Side-chain swaps in a nanobody against a Hyphomicrobiales host attachment protein

The starting design was a 123-residue nanobody (VHH) with no reliably modelled position on its target, a Hyphomicrobiales protein required for attachment to host cells (possibly one domain of it). Every structure here came from a model, and the effects on binding were predicted from those interfaces, not measured.

Target: MKDSIRLKHDGWVVVADGNKALFLTNAGTEHHPNLTVFRKETQDNPPNREQTSDRPGRLSDGPQGHRSAVQEADWHALAEDDFAADLAEMLYKRAHKGKFDEIVLVAAPSVLGQVRKHLHKEVSDRIIAEIDKDLTNHPVDRIEKLVFGG

Starting nanobody: QVQLQESGGGLVQAGGSLRLSCTASGRTSSIRAMGWFRQAPGKEREFVATVRLALSITDYADSVKGRFTISRDNAKNTVYLQMNSLKPEDTAVYYCAAATRPRSRRVQDYDYWGQGTQVTVSS

Computed backbone of the complex, before any changes:
Amino acid sequence: MKDSIRLKHDGWVVVADGNKALFLTNAGTEHHPNLTVFRKETQDNPPNREQTSDRPGRLSDGPQGHRSAVQEADWHALAEDDFAADLAEMLYKRAHKGKFDEIVLVAAPSVLGQVRKHLHKEVSDRIIAEIDKDLTNHPVDRIEKLVFGG
Amino acid sequence: QVQLQESGGGLVQAGGSLRLSCTASGRTSSIRAMGWFRQAPGKEREFVATVRLALSITDYADSVKGRFTISRDNAKNTVYLQMNSLKPEDTAVYYCAAATRPRSRRVQDYDYWGQGTQVTVSS
């Protein structure tokens, strides 16, 4: 049997993908949770073509066309890893200031892996659960049900 | 292309305050960090403060911690530098800078630069 997550009052739930993070706190109790959003962050991750707006309309579709598609994927992945690093640092600064004692991380497995690479021990020691789902576009009541089994 | 425009410089007595502004225009969606550097006559450009925009993570040079505060207005693509308790050694041209990656304290990490605004602190 999978036990329900027990998140104390003022514990955090962070729901993230590679470009967005939703920060929730438990305004209720560990037995009667009530998640409230206190912060949303979104960054644009534009295609590389927007960064080359001053290029002439020259065709580069030979072997370079394939490499251009790979370069665009690399820049998106770099931006997602940069976002994961920033999230880890933000969480560290908040944990260090005592803003939360318990945290649940919610993200797709790849994003969880990216965030873990950058996490400080002070944050890792406060993680009580990880949920490997991308819930960034879900309403709060749905997130609450998925996190707490409700 | 991104353009940065500073404002708010001027002459102030020691112990006084100034607030610098920097507004970004153009293709601002690629900007991940904005910050302030300064250059006194005869010296190299040095880091003052930066904010990484995704999560508003701030960083400050040791020489300005506790006196300067960087902040932002997302709706206006603007960052501010509130400078309190100014000293004559704060006299410099202050440059706004922007980067397409989050961080850093190094001049070479910033892709776009403003023209600078003079801050002069008299004793």

Numbering runs sequentially along each chain, without antibody conventions. Each trial was compared with the best design so far, called the parent sequence.

The first trial, Ile57Leu in CDR2, outperformed the start by a wide margin in silico. The nanobody now had a defined pose, with Leu57 against Asp86, Glu89 and Met90 on a target helix. Leucine branches farther from the backbone than isoleucine, which may have helped this loop settle, though there was no earlier pose to compare. The swap was kept.

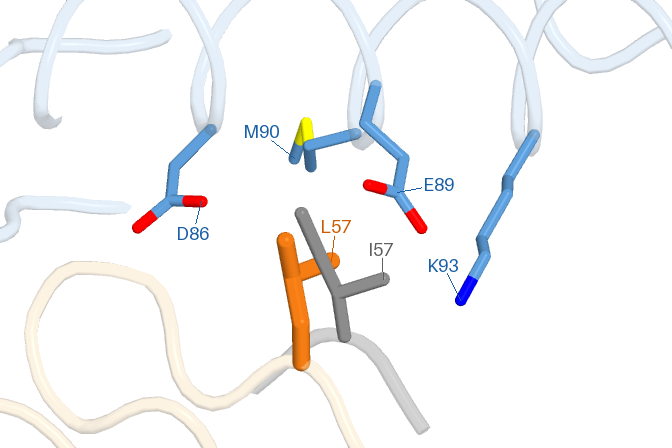
Ile57Leu beside target Asp86, Glu89, Met90 and Lys93, with the old side chain gray, the new one orange and target residues blue. Dashes in these pictures mark polar contacts in a single prediction; the text goes by what most predictions agree on, which may be fewer bonds.

Leu55Phe/Thr100Trp came next and outperformed the parent sequence in silico. In CDR2, Leu55 had nestled among target Phe23, Glu41, Phe83, Asp86 and Leu87, with a backbone hydrogen bond to Arg39. Phe55 retained all this and reached Ala21 and Met90, plausibly filling the largely hydrophobic pocket between helix and strands more completely. In CDR3, where threonine had made no lasting contact, Trp100 lay against target Arg55 and Trp75. Elsewhere, binder Arg32 gained a hydrogen bond to target Gln43, and binder Asp111 a salt bridge to target Arg58. Neither swap could be credited alone, and both were carried forward.

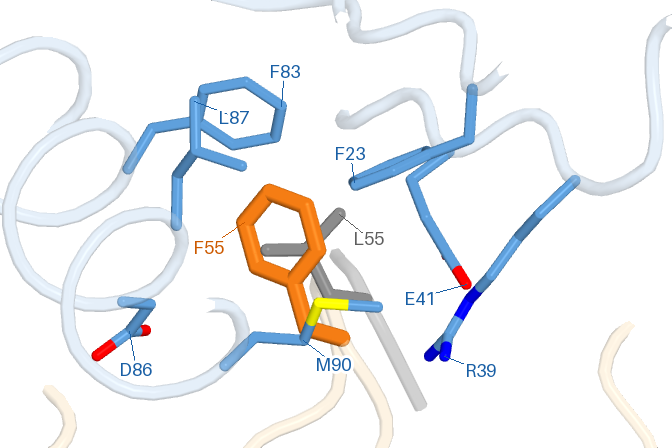
Leu55Phe among target Phe23, Arg39, Glu41, Phe83, Asp86, Leu87 and Met90.

With Ser30Gly/Arg52Ile, the design underperformed badly in silico. Ser30 in CDR1 had only brushed target Asp54, and glycine lost that touch. Arg52 in CDR2 had formed salt bridges with target Asp86 and Glu89, whereas isoleucine merely grazed Asp86. Removing a positive charge from this acidic patch was the likelier cause, although glycine might also have loosened CDR1.

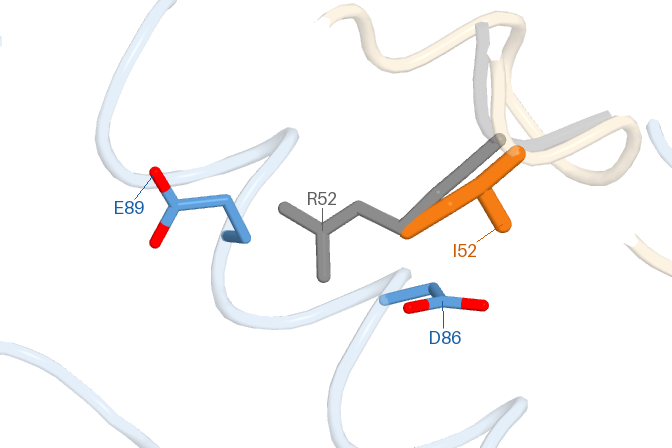
Arg52Ile beside target Asp86 and Glu89.

Arg32Asn/Trp100Thr also underperformed heavily in silico. Arg32 in CDR1 had hydrogen-bonded to Gln43 and the Asp44 backbone in a target loop, but the shorter asparagine only rested against Gln43. Thr100 gave up the tryptophan's packing on target Arg55 and Trp75, and the pose shifted. Either loss could have contributed.

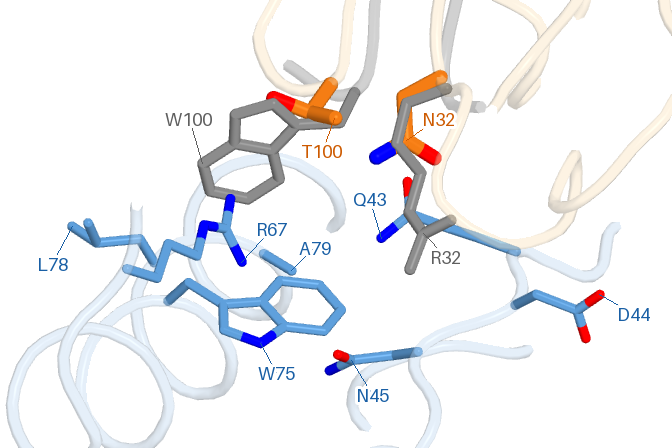
Arg32Asn/Trp100Thr with target Gln43, Asp44, Asn45, Arg67, Trp75, Leu78 and Ala79.

The lone CDR3 swap Arg101Tyr underperformed the parent sequence in silico. Arginine had leaned on target Leu78 and formed a salt bridge with Asp82, while tyrosine just skimmed target Arg55. This stretch of helix seemed to suit a flexible chain with a positive tip better than a neutral ring. A new salt bridge from binder Arg103 to target Asp86 evidently did not compensate.

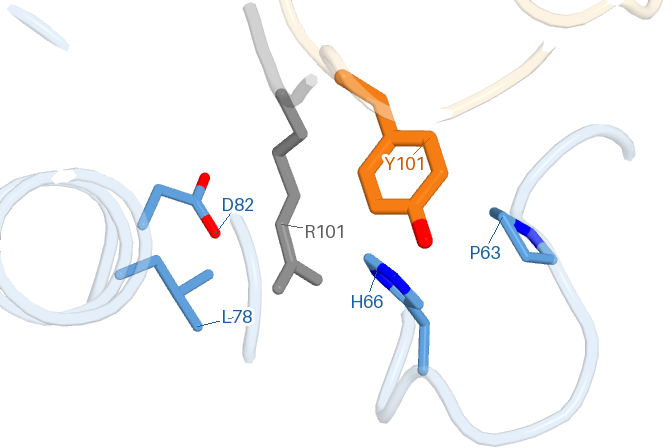
Arg101Tyr near target Pro63, His66, Leu78 and Asp82.

In the following trial, Phe55Tyr underperformed drastically in silico. Phenylalanine had sat among target Ala21, Phe23, Phe83, Leu87 and Met90, yet with one added hydroxyl the nanobody could no longer be placed reliably. The pocket may have lacked room for that group, or a partner to offset the cost of burying it.

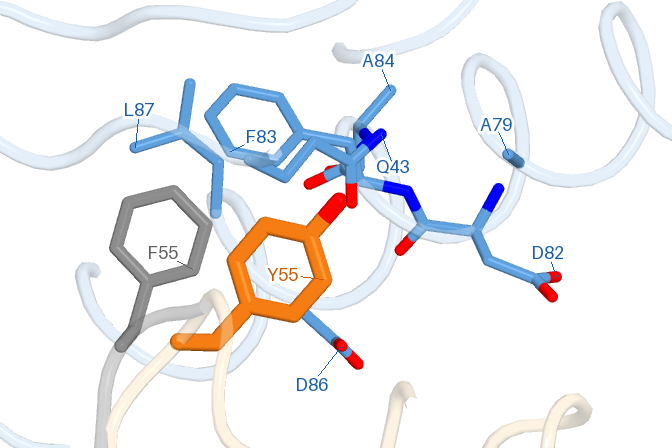
Phe55Tyr laid onto the earlier pose, near target Gln43, Asp82, Phe83, Asp86 and Leu87.

For Arg52Asn/Phe55Ile, the result in silico was severe underperformance. No dependable pose remained. Asparagine lacked the charge that had paired Arg52 with target Asp86 and Glu89, and isoleucine offered the pocket a smaller, differently shaped side chain. Both were plausible culprits.

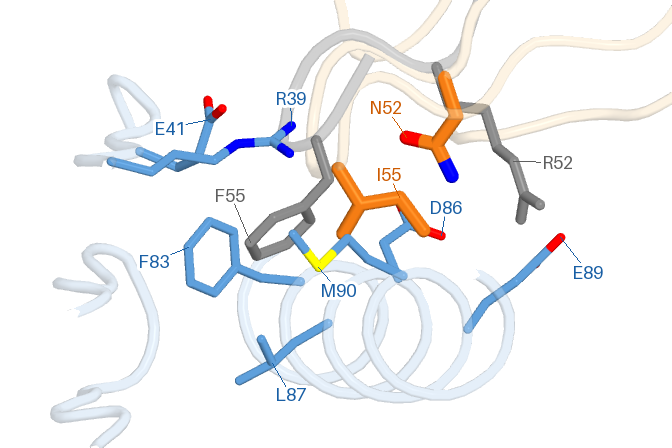
Arg52Asn/Phe55Ile laid onto the earlier pose, near target Arg39, Phe83, Asp86, Leu87 and Glu89.

The triple swap Arg32Phe/Phe55Leu/Arg101Ser greatly underperformed in silico. Its placement was again uncertain. Phenylalanine could not supply Arg32's side-chain hydrogen bonds to the target loop, and serine could not replace Arg101's salt bridge to target Asp82. Leu55 had occupied the pocket in an earlier design, so it was unlikely to explain the lost pose alone.

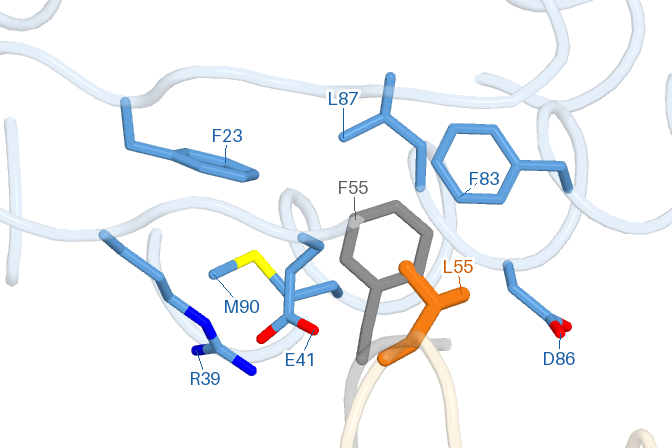
Phe55Leu laid onto the earlier pose, among target Phe23, Phe83, Leu87 and Met90.

Ser30Thr/Leu57Pro underperformed the parent sequence by a long way in silico. Thr30 lost serine's faint contact with target Asp54. Pro57 only grazed target Asp86 and Glu89 and missed Met90, all of which leucine had covered. Proline's short reach and constrained backbone probably suited this position poorly, though the swaps were not separated.

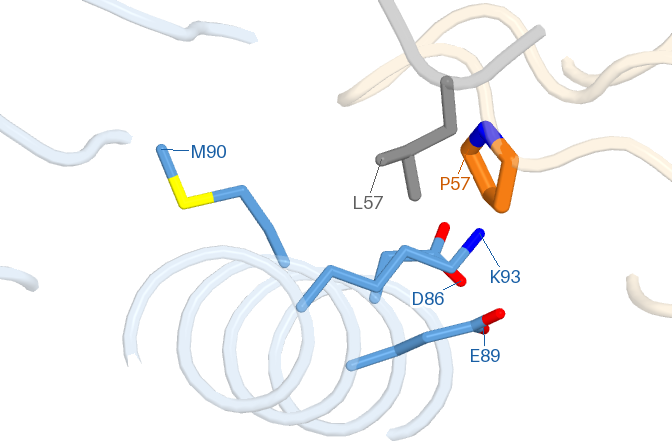
Leu57Pro beside target Asp86, Glu89, Met90 and Lys93.

Then came Leu57Tyr/Tyr112Trp, which underperformed sharply in silico. The model found no convincing pose. Tyr112 in CDR3 had made only glancing contact with target Asp54 and Arg55, while Leu57 had fitted against the helix. Crowding by tyrosine at position 57 was a reasonable guess, but the bulkier Trp112 could not be ruled out.

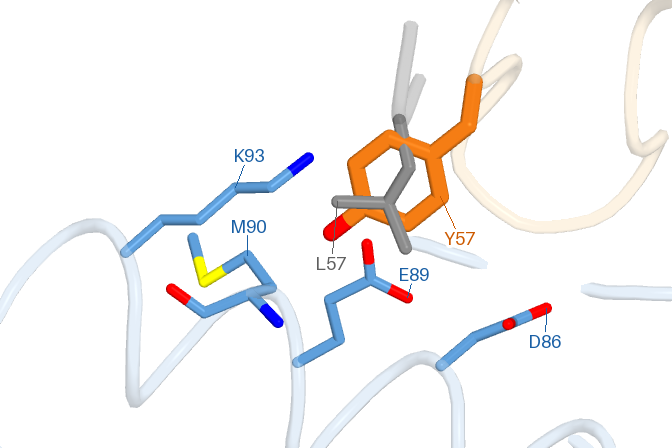
Leu57Tyr laid onto the earlier pose, beside target Asp86, Glu89, Met90 and Lys93.

Tried by itself, Arg32Asn underperformed by a large margin in silico. The hydrogen bonds to target Gln43 and the Asp44 backbone disappeared and the pose moved, even with Trp100 present. Binder Ser29 picked up a hydrogen bond to Asp44, apparently a poor substitute. This suggested that arginine's reach mattered, and that this swap could have accounted for the earlier Arg32Asn/Trp100Thr result.

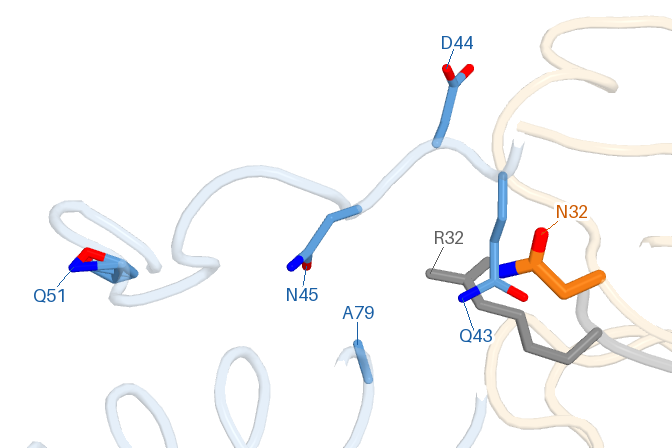
Arg32Asn near target Gln43, Asp44, Asn45, Gln51 and Ala79.

Arg27His/Ser56Met/Tyr112Arg outperformed the parent sequence in silico. Arg27 in CDR1 had lightly touched target Glu50 and Ser53, and Tyr112 target Asp54 and Arg55, but neither replacement held a steady contact. Met56 in CDR2 brushed target Arg39, as serine had. Binder Pro102 gained packing on target Asp86, while binder Arg32 lost its bond to Gln43 and binder Asp111 its salt bridge. These contacts did not readily explain the gain. All three swaps joined the parent sequence.

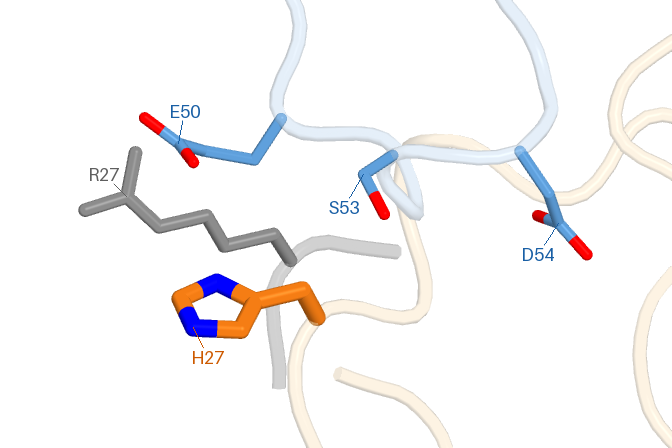
Arg27His near target Glu50, Ser53 and Asp54.

Ser29Arg in CDR1 roughly matched the parent sequence in silico. Where serine had scarcely reached target Asp44, arginine formed a salt bridge with it and lay against Pro46. Meanwhile binder Arg101 lost its packing on target Leu78. That loss, or the modest value of an ion pair on a probably exposed loop, may have explained the draw. Ser29 stayed.

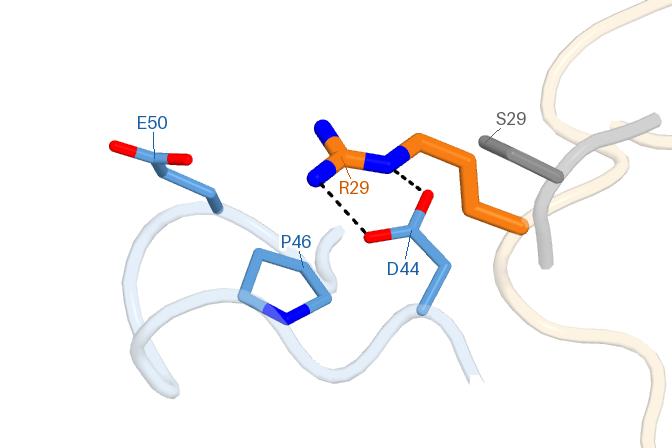
Ser29Arg near target Asp44, Pro46 and Glu50.

The combination Ser29Arg/Arg52His/Asp111Tyr steeply underperformed in silico. Arg29 again paired with target Asp44, and Tyr111 in CDR3 met target Pro56, where aspartate had by then lacked a steady partner. His52 hydrogen-bonded to target Asp86 but lost the salt bridges to Asp86 and Glu89. Binder Phe55 also slipped off target Ala21, and binder Thr58 lost its backbone hydrogen bond to target Lys93. Since Ser29Arg alone had been neutral, suspicion fell on the other swaps, especially the shorter, mostly uncharged histidine.

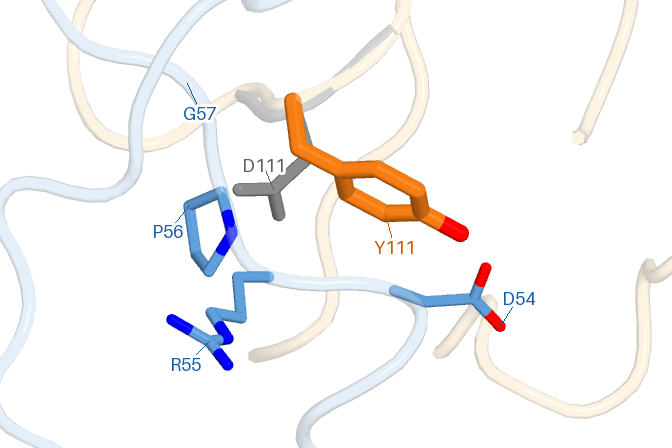
Asp111Tyr, with the old binder laid onto the new pose, near target Asp54, Arg55, Pro56 and Gly57.

In silico, Phe55Ile/Trp100Thr underperformed the parent sequence dramatically. The nanobody had no settled placement. Trp100 no longer made steady target contact in the parent sequence, whereas Phe55 still filled the pocket. That pointed toward isoleucine fitting poorly, although tryptophan might have supported the shape of CDR3.

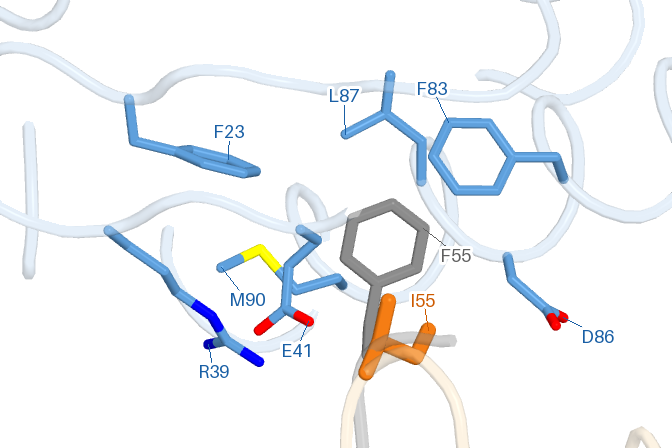
Phe55Ile laid onto the earlier pose, among target Phe23, Phe83, Leu87 and Met90.

The reversion Leu57Ile performed about as well as the parent sequence in silico. Isoleucine covered target Asp86, Glu89 and Met90 just as leucine had, and also reached Lys93. The large benefit of leucine in the first trial therefore seemed to depend on context, with either isomer serving once the other swaps were present. Leu57 was retained.

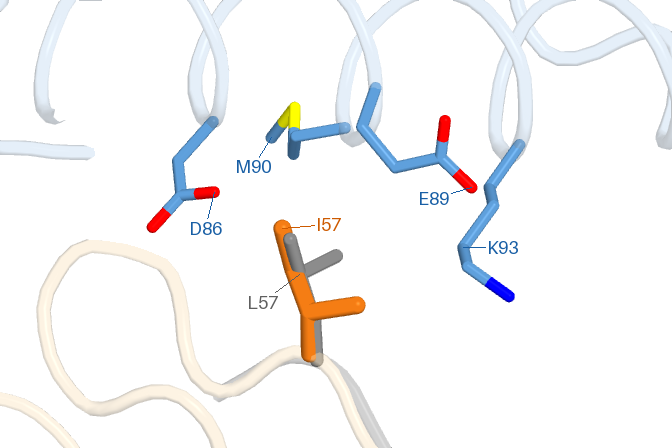
Leu57Ile beside target Asp86, Glu89, Met90 and Lys93.

The best design overall carried Arg27His/Leu55Phe/Ser56Met/Leu57 in CDR1 and CDR2, the last from the Ile57Leu swap, and Thr100Trp/Tyr112Arg in CDR3. It far outperformed the start in silico and had a confidently predicted interface.

Final nanobody: QVQLQESGGGLVQAGGSLRLSCTASGHTSSIRAMGWFRQAPGKEREFVATVRLAFMLTDYADSVKGRFTISRDNAKNTVYLQMNSLKPEDTAVYYCAAAWRPRSRRVQDYDRWGQGTQVTVSS

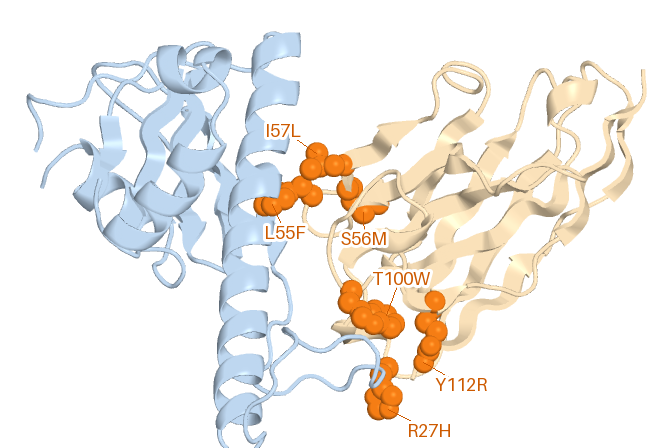
The whole final complex, with the target pale blue, the binder pale orange and side chains that differ from the start as orange spheres.

The predictions favored a hydrophobic CDR2 anchor flanked by arginines. Binder position 55 did best with phenylalanine, lodged among target Ala21, Phe23, Phe83, Leu87 and Met90, with a backbone hydrogen bond to Arg39. Position 57 suited leucine or, in the final background, isoleucine. Long, positive side chains were preferred along the acidic helix, with binder Arg52 facing Asp86 and Glu89, and binder Arg101 pairing with Asp82 while resting on Trp75 and Leu78. Binder Arg32 reached the target loop at Asp44. Binder Ala54, Thr58 and Pro102 added contacts but were never varied.

The predictions argued against tyrosine at 55 or 101 and asparagine at 32. Less directly, since these came with other swaps, they disfavored isoleucine at 55, proline or tyrosine at 57, and losing the charge at 52. An extra salt bridge from position 29 brought no predicted gain, so the models favored preserving the pocket fit and the existing arginine contacts first.